A minibinder against phosphoribosyl-AMP cyclohydrolase

The surface of phosphoribosyl-AMP cyclohydrolase covered by this binder was built from strands and loops. The strands presented methionine, leucine, glycine and two tryptophans, while the loops added arginines, a lysine, a histidine and several hydroxyl groups.

Target sequence: MTSTPQPSRPSSLDAEIAARLKRSADGLVPAIAQQYDTGEVLMLGWMDDEALHRTLTTGRCTYWSRSRGEYWVKGDTSGHVQYVKSVALDCDADTVLVKVDQVGAACHTGAHTCFDADVLLKDGDSGVPAADQ

Starting binder, 74 residues: GHHHLKYTREELRKKVEWAEREAREMLENGAGLADFSDFTDYYADVEVMLKELGDEELLRRLEEMFRDYMRRRR

The two are predicted to dock like this:
Amino acid sequence: MTSTPQPSRPSSLDAEIAARLKRSADGLVPAIAQQYDTGEVLMLGWMDDEALHRTLTTGRCTYWSRSRGEYWVKGDTSGHVQYVKSVALDCDADTVLVKVDQVGAACHTGAHTCFDADVLLKDGDSGVPAADQ
Amino acid sequence: GHHHLKYTREELRKKVEWAEREAREMLENGAGLADFSDFTDYYADVEVMLKELGDEELLRRLEEMFRDYMRRRR
């Protein structure tokens, strides 16, 4: 591929932001949703430029669905909405952090976060489960 | 009275069939957290739509697919 940047879906994303983003081959960046008041990491989603633009401008966290080939606004029908409080890029601009006020569950299991299902290590656990005796 | 449902049964059946195919593809090919989050939000939306329509058979079909997917993805 000699010409850059590569074709992407139409977007109104601010050109200076678009120039900074470091996207995967599919034109996507991962987006981490974090609960704004507790700091809890809620979930991961994909964004292209337009999903990021809509997230920045509409107040509703918006992702790109790779499998459906369309945008999705978290909770539009289910009511588990993510209201945008802030948006930041990481230092390499290859990951988006969205601080949200999330209504309800991020995870289909009813859990507020998708990361509570199988804890491998907890603070205060020295790696020696039953110390002993 | 108002009888304008937002979705027809045929439209929702197509959404259920798509979800069934996607679940099979994710089981075969693997899916990361972002794709999983996408799919489960889609499932939750279709579940609400089917409850609003009142189609118990199609709702049971969707819910059985999802339980099977969740069991097998582990």

The binder's second helix made most of the contacts. Its Leu33 and Ala34 lay against target Leu44, while its Asp35, Asp38 and Asp41 formed salt bridges with target Arg66, Arg68 and Lys74, respectively. None of these binders was made or assayed, so all structures and binding outcomes are predictions.

The first step, Glu22Met/Ser37Asn/Ala44Glu, made the design more likely to bind, by the model, and became the current lead. Asn37 kept the serine's hydrogen bond to the backbone of target Leu44 and also reached Met43. Glu44 hydrogen-bonded to target His108, where alanine had only grazed Ser78, and Met22 replaced a hydrogen bond to target Ser67 with packing. Longer reach may have helped, though no swap was isolated.

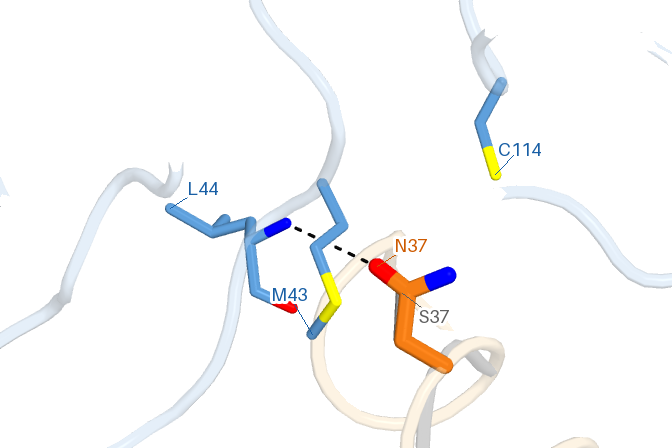
Ser37Asn beside target Met43, Leu44 and Cys114, with the old side chain gray, the new one orange and target residues blue. These views use one predicted model apiece and draw its polar contacts as dashes; the text counts only contacts that most of the models share.

Leu5Ile/Tyr42Asn lowered the predicted likelihood of binding. Binder position 5, in a loop, made no lasting contact either way. Asn42 still touched target Arg68 and added a hydrogen bond, which perhaps repaid less than the tyrosine's broad ring had supplied.

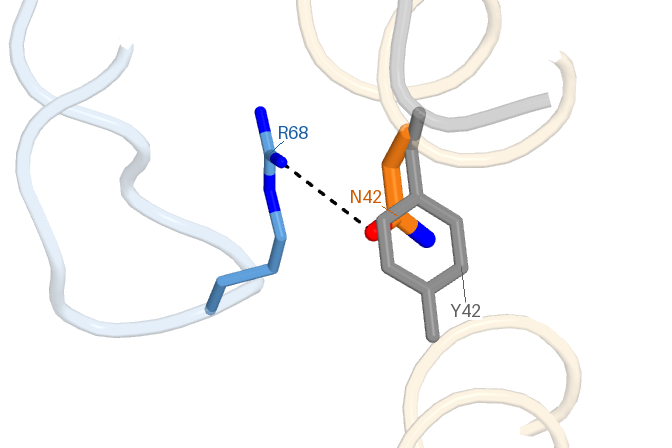
Tyr42Asn beside target Arg68.

With Phe36Tyr/Tyr43Phe/Glu47Tyr, the model judged binding less likely. Binder position 36 lost its faint contact with target Cys107, Phe43 met target His108 as tyrosine had, and position 47 stayed off the interface. Binder Asp38 also lost a hydrogen bond to target Ser67, so the cost may have been indirect.

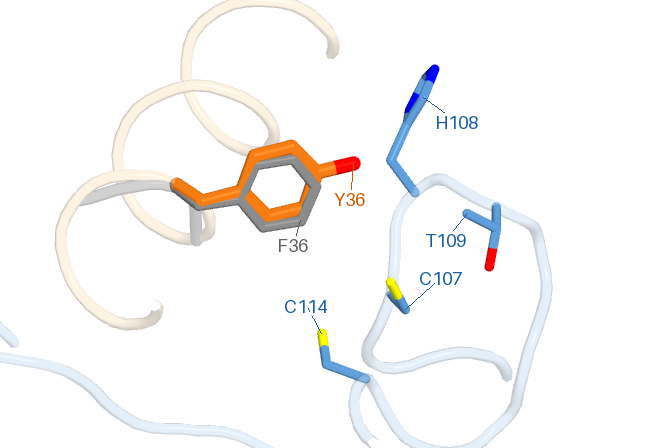
Phe36Tyr with target Cys107, His108 and Cys114.

Ala34Phe/Glu44Lys/Val48Phe came next and was far less likely to bind, by the model. Binder Ala34 had nestled against target Leu44, Gly45 and Trp46, Glu44 against His108, and Val48 against Thr77. The variant could not be placed reliably. Crowding by the rings was a plausible cause, as was a positive charge brought to an already basic surface.

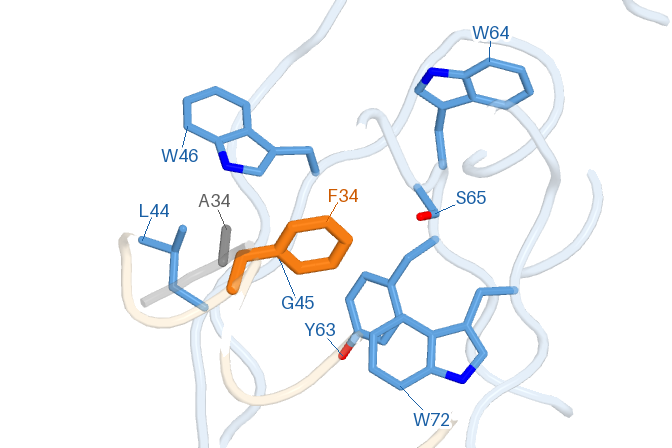
Ala34Phe with target Leu44, Gly45 and Trp46.

Ala34Met/Asp38Trp cut the modelled chance of binding sharply. Binder Asp38 had hydrogen-bonded to target Ser65 and Ser67, leaned on Trp72 and paired with Arg68. No dependable arrangement emerged, but tryptophan cannot supply that charge, and both swaps added bulk where compact residues had fitted.

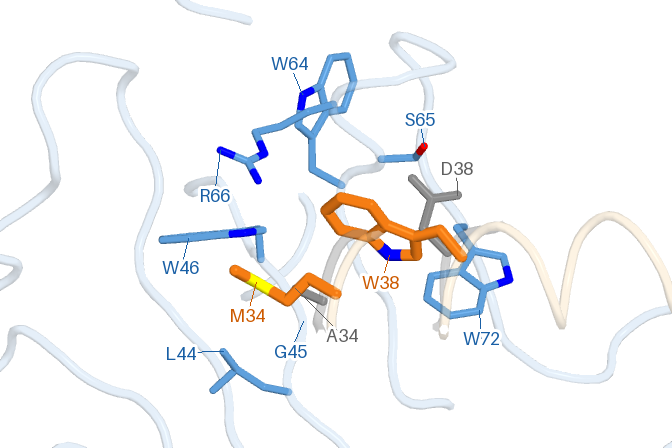
Ala34Met and Asp38Trp with target Leu44, Trp46, Ser65 and Trp72.

After Ala34Ser/Phe36His/Asp38Glu, binding was predicted to be much less likely. The new contacts were uncertain. Serine put a hydroxyl where a methyl had met the target strands, histidine made position 36 more polar, and glutamate lengthened the acid facing target Ser65. Even modest changes in this stretch seemed costly together.

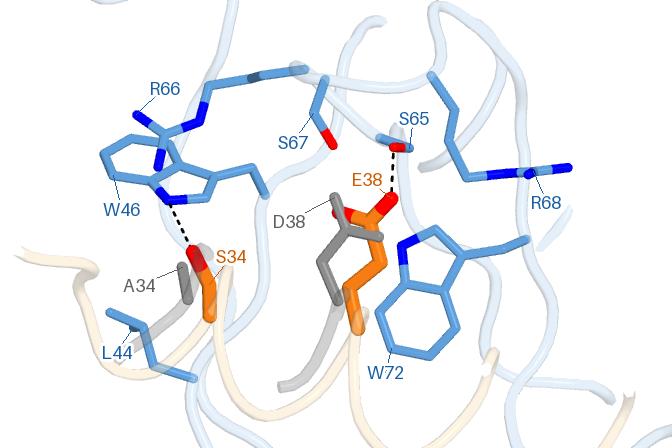
Ala34Ser and Asp38Glu with target Leu44, Trp46, Ser65 and Arg68.

The step to Leu5Tyr/Leu33His/Asp35Asn left the design far less likely to bind in the model. Binder Leu33 had covered target Leu44, Cys114 and Phe115, and Asp35 had paired with target Arg66, while Leu5 had no stable partner. With no trustworthy complex to inspect, the likeliest explanation was a weakened nonpolar contact combined with a lost charge pair.

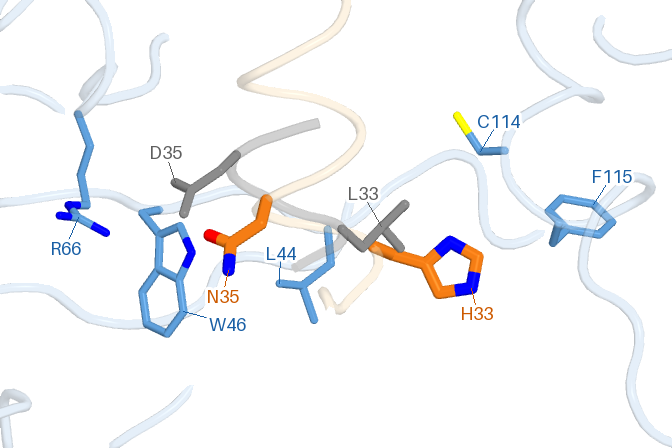
Leu33His and Asp35Asn with target Leu44, Arg66 and Phe115.

Ala19Leu/Val48Ile raised the computed likelihood of binding, and both swaps entered the current lead. Ile48, one carbon larger than valine, kept the contact with target Thr77 and extended it to Ser78. Leu19, in the first helix, had no regular target contact, so any contribution probably came through the binder's own fold.

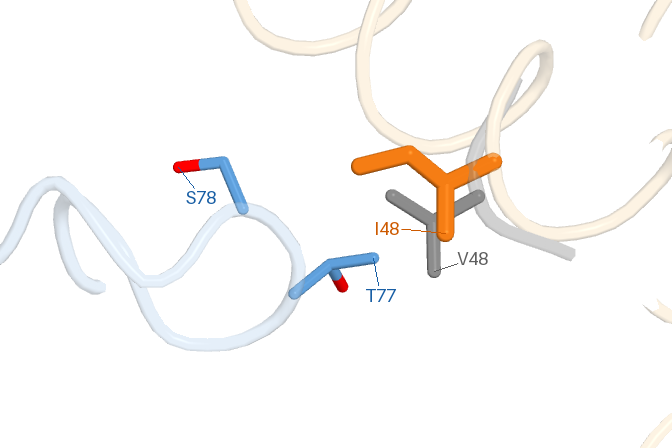
Val48Ile beside target Thr77 and Ser78.

On that lead, Ala34Leu/Phe66Tyr made binding far less likely, by the model. Phe66, in the binder's third helix, had rested on target His108. The variant found no reliable placement, and although the new hydroxyl could have mattered, leucine again suggested a lack of room beside target Gly45.

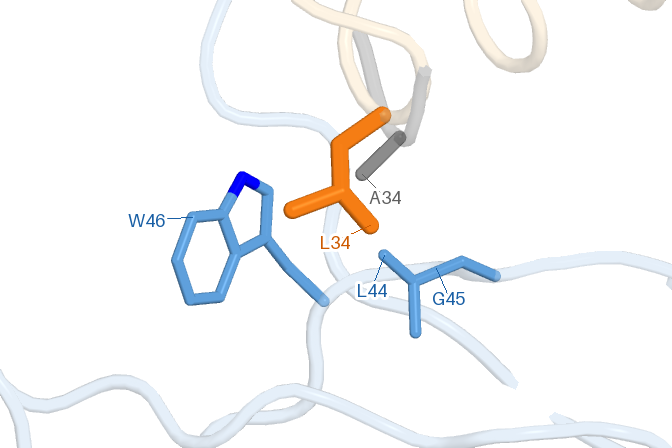
Ala34Leu with target Leu44, Gly45 and Trp46.

Glu44Ile/Phe66Pro gave a design predicted to be less likely to bind. In the current lead binder Glu44 only packed against target His108, and isoleucine did likewise. Pro66 lost the phenylalanine's contact with that histidine, and since proline also disrupts helical hydrogen bonding, it was the stronger suspect.

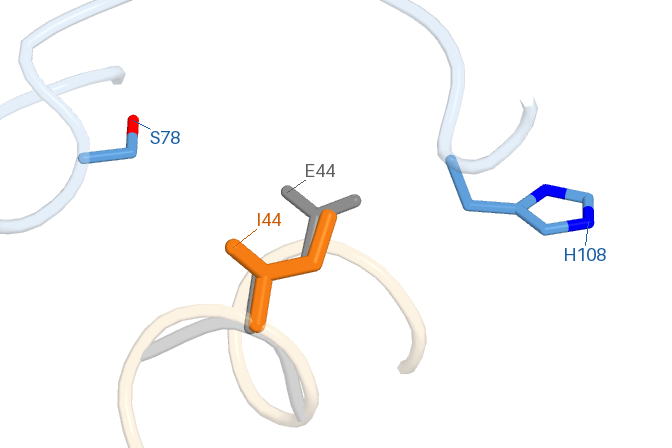
Glu44Ile beside target Ser78 and His108.

For Ala34Arg/Asp45Glu/Ile48Met, the modelled prospect of binding fell steeply. Binder Asp45 and Ile48 had both lain against target Thr77, and the contacts of their replacements could not be established. Arginine at binder position 34 may have been both too long and too positive for a site near target Arg66.

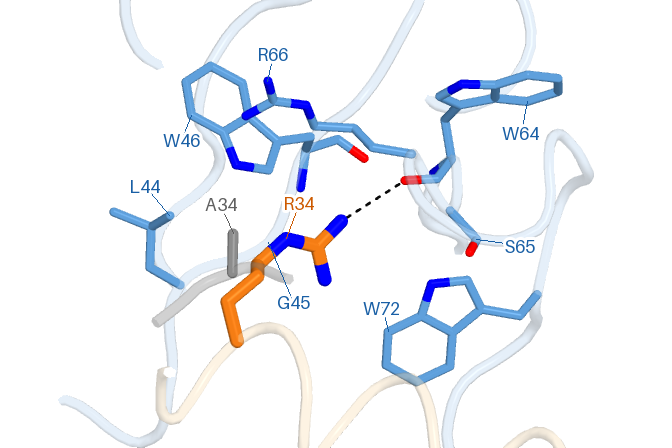
Ala34Arg with target Leu44, Gly45, Trp46 and Arg66.

Asp38Glu/Tyr42Phe was less likely to bind, according to the model. Glu38 retained the aspartate's partners and added a hydrogen bond to target Ser67, while Phe42 stayed against target Arg68. These contacts did not explain the decline, but binder Asp35 lost a hydrogen bond to target Trp46, hinting that the helix had shifted.

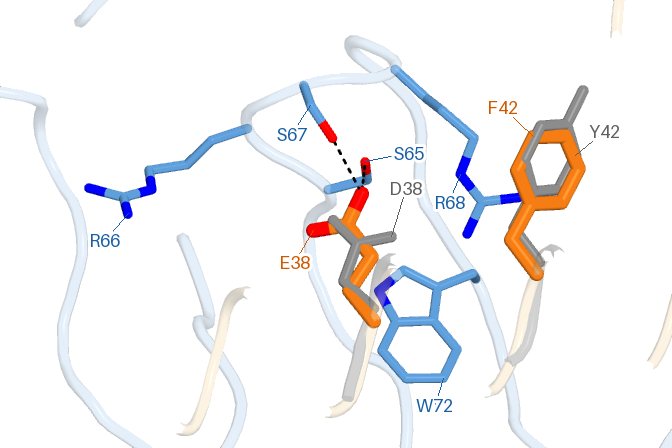
Asp38Glu and Tyr42Phe with target Ser65, Ser67, Arg68 and Trp72.

Ala34Phe/Met70Ser greatly reduced the predicted chance of binding. Phe34 kept the alanine's partners and reached target Pro30, but neighbouring Asp35 lost both its hydrogen bond to target Trp46 and its salt bridge to Arg66. Ser70 also gave up the methionine's contact with target His108. The ring appeared to gain its packing at the expense of the polar bonds next door.

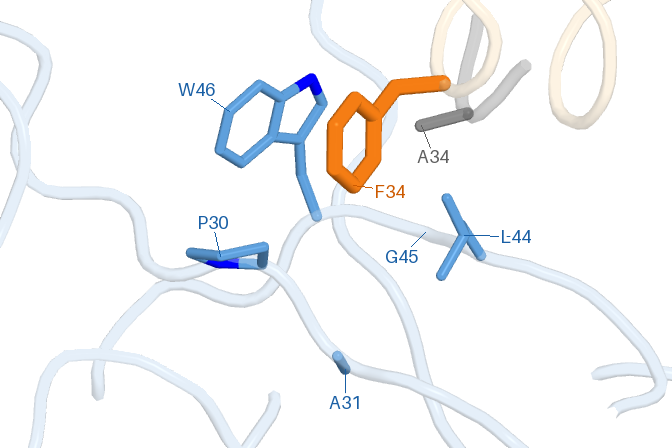
Ala34Phe with target Pro30, Leu44, Gly45 and Trp46.

Phe36His/Asp41Gly followed, and the model found binding less likely. His36 lost the phenylalanine's contact with target His108. Gly41 made a backbone hydrogen bond to target Arg68 but surrendered the Lys74 salt bridge and Trp72 packing. Binder Trp18, Asp38 and Tyr42 gained contacts with target Ser67, while Trp18 left Arg68 and Asp38 lost its Arg68 bridge and Trp72 contact. The gains apparently did not replace the charge pairs.

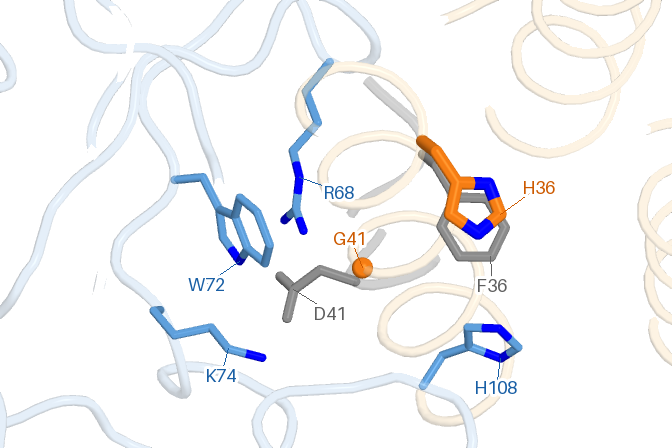
Phe36His and Asp41Gly with target Arg68, Trp72, Lys74 and His108.

Met49Phe/Met70Asn left binding about as likely as before, by the model, and was not carried forward. Phe49 settled on target Thr77, which methionine had only brushed, whereas Asn70 nearly withdrew from target His108. The effects may have cancelled, or both may have been small.

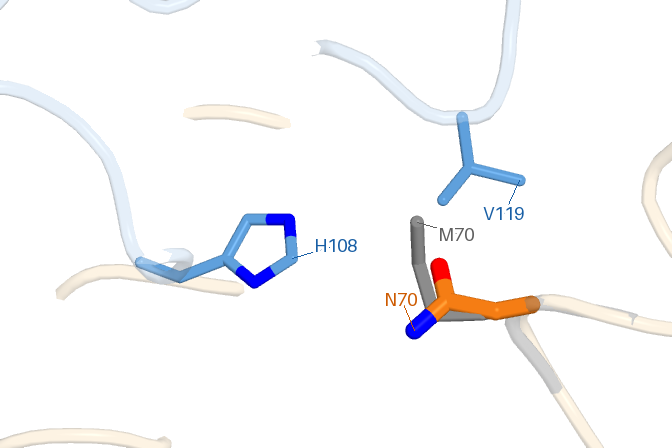
Met70Asn near target His108 and Val119, with the old binder laid onto the new pose.

Phe36Glu/Asp38Ala/Asp41Glu was far less likely to bind than the current lead, by the model. This step removed the ring facing target His108, deleted the acid linking target Ser65 and Arg68, and lengthened the acid paired with target Lys74. No credible complex resulted. Since the net charge was unchanged, the cause may have lain in the placement of the acids, the lost packing, or both.

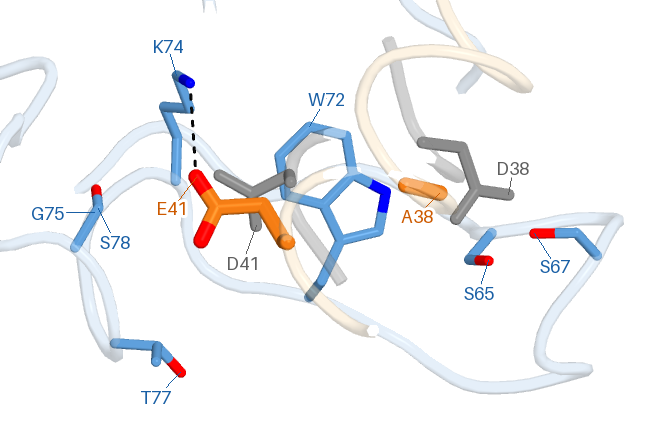
Asp38Ala and Asp41Glu with target Ser65, Trp72 and Lys74.

With Trp18Met/Tyr69Phe, binding became more likely in the model, and the design took over as the current lead. Met18 kept the tryptophan's contact with target Arg68 but not with Ser67, and binder Met22 now reached Arg68 too. The slimmer, flexible side chain may have let both methionines fit around the arginine. Binder position 69 remained off the interface, though an indirect effect was possible.

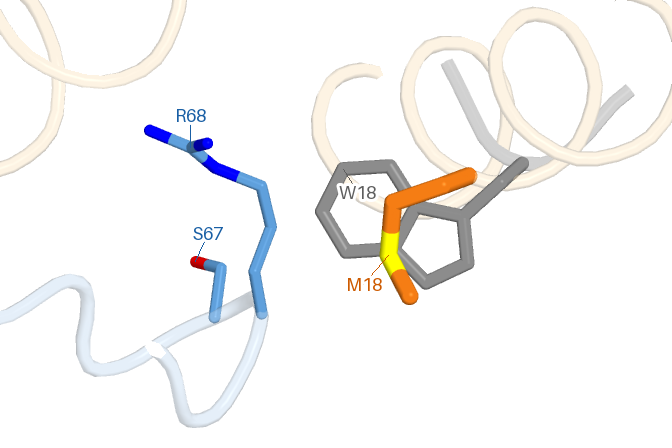
Trp18Met beside target Ser67 and Arg68.

The best design carried Trp18Met/Ala19Leu/Glu22Met/Ser37Asn/Ala44Glu/Val48Ile/Tyr69Phe. By the model it was far more likely to bind than the starting design, and its interface was predicted with confidence.

Final binder: GHHHLKYTREELRKKVEMLERMAREMLENGAGLADFNDFTDYYEDVEIMLKELGDEELLRRLEEMFRDFMRRRR

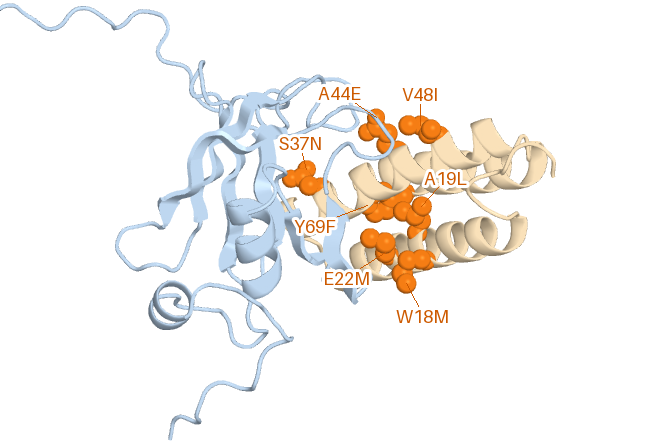
The final complex, with the target pale blue, the binder pale orange and side chains that differ from the start as orange spheres.

The predictions favored a helix that set a very small side chain, Ala34, against target Leu44, Gly45 and Trp46, with nonpolar Leu33 beside it. They also favored aspartates at binder positions 35, 38 and 41, facing target Arg66, Arg68 and Lys74, with Asn37 bonding to the target backbone. Around this core, the preferred design used methionines at 18 and 22 and Tyr42 against target Arg68, Ile48 against target Thr77 and Ser78, and Phe36, Thr40, Phe66 and Met70 around target His108.

The model disfavored every design that replaced binder Ala34, Phe36, Asp38 or Tyr42, along with those that altered the other two bridging aspartates or put proline in the third helix. Because swaps always came in groups, these were patterns rather than isolated effects. They pointed to preserving the small residue and the short acids at the centre, and refining the packing around them.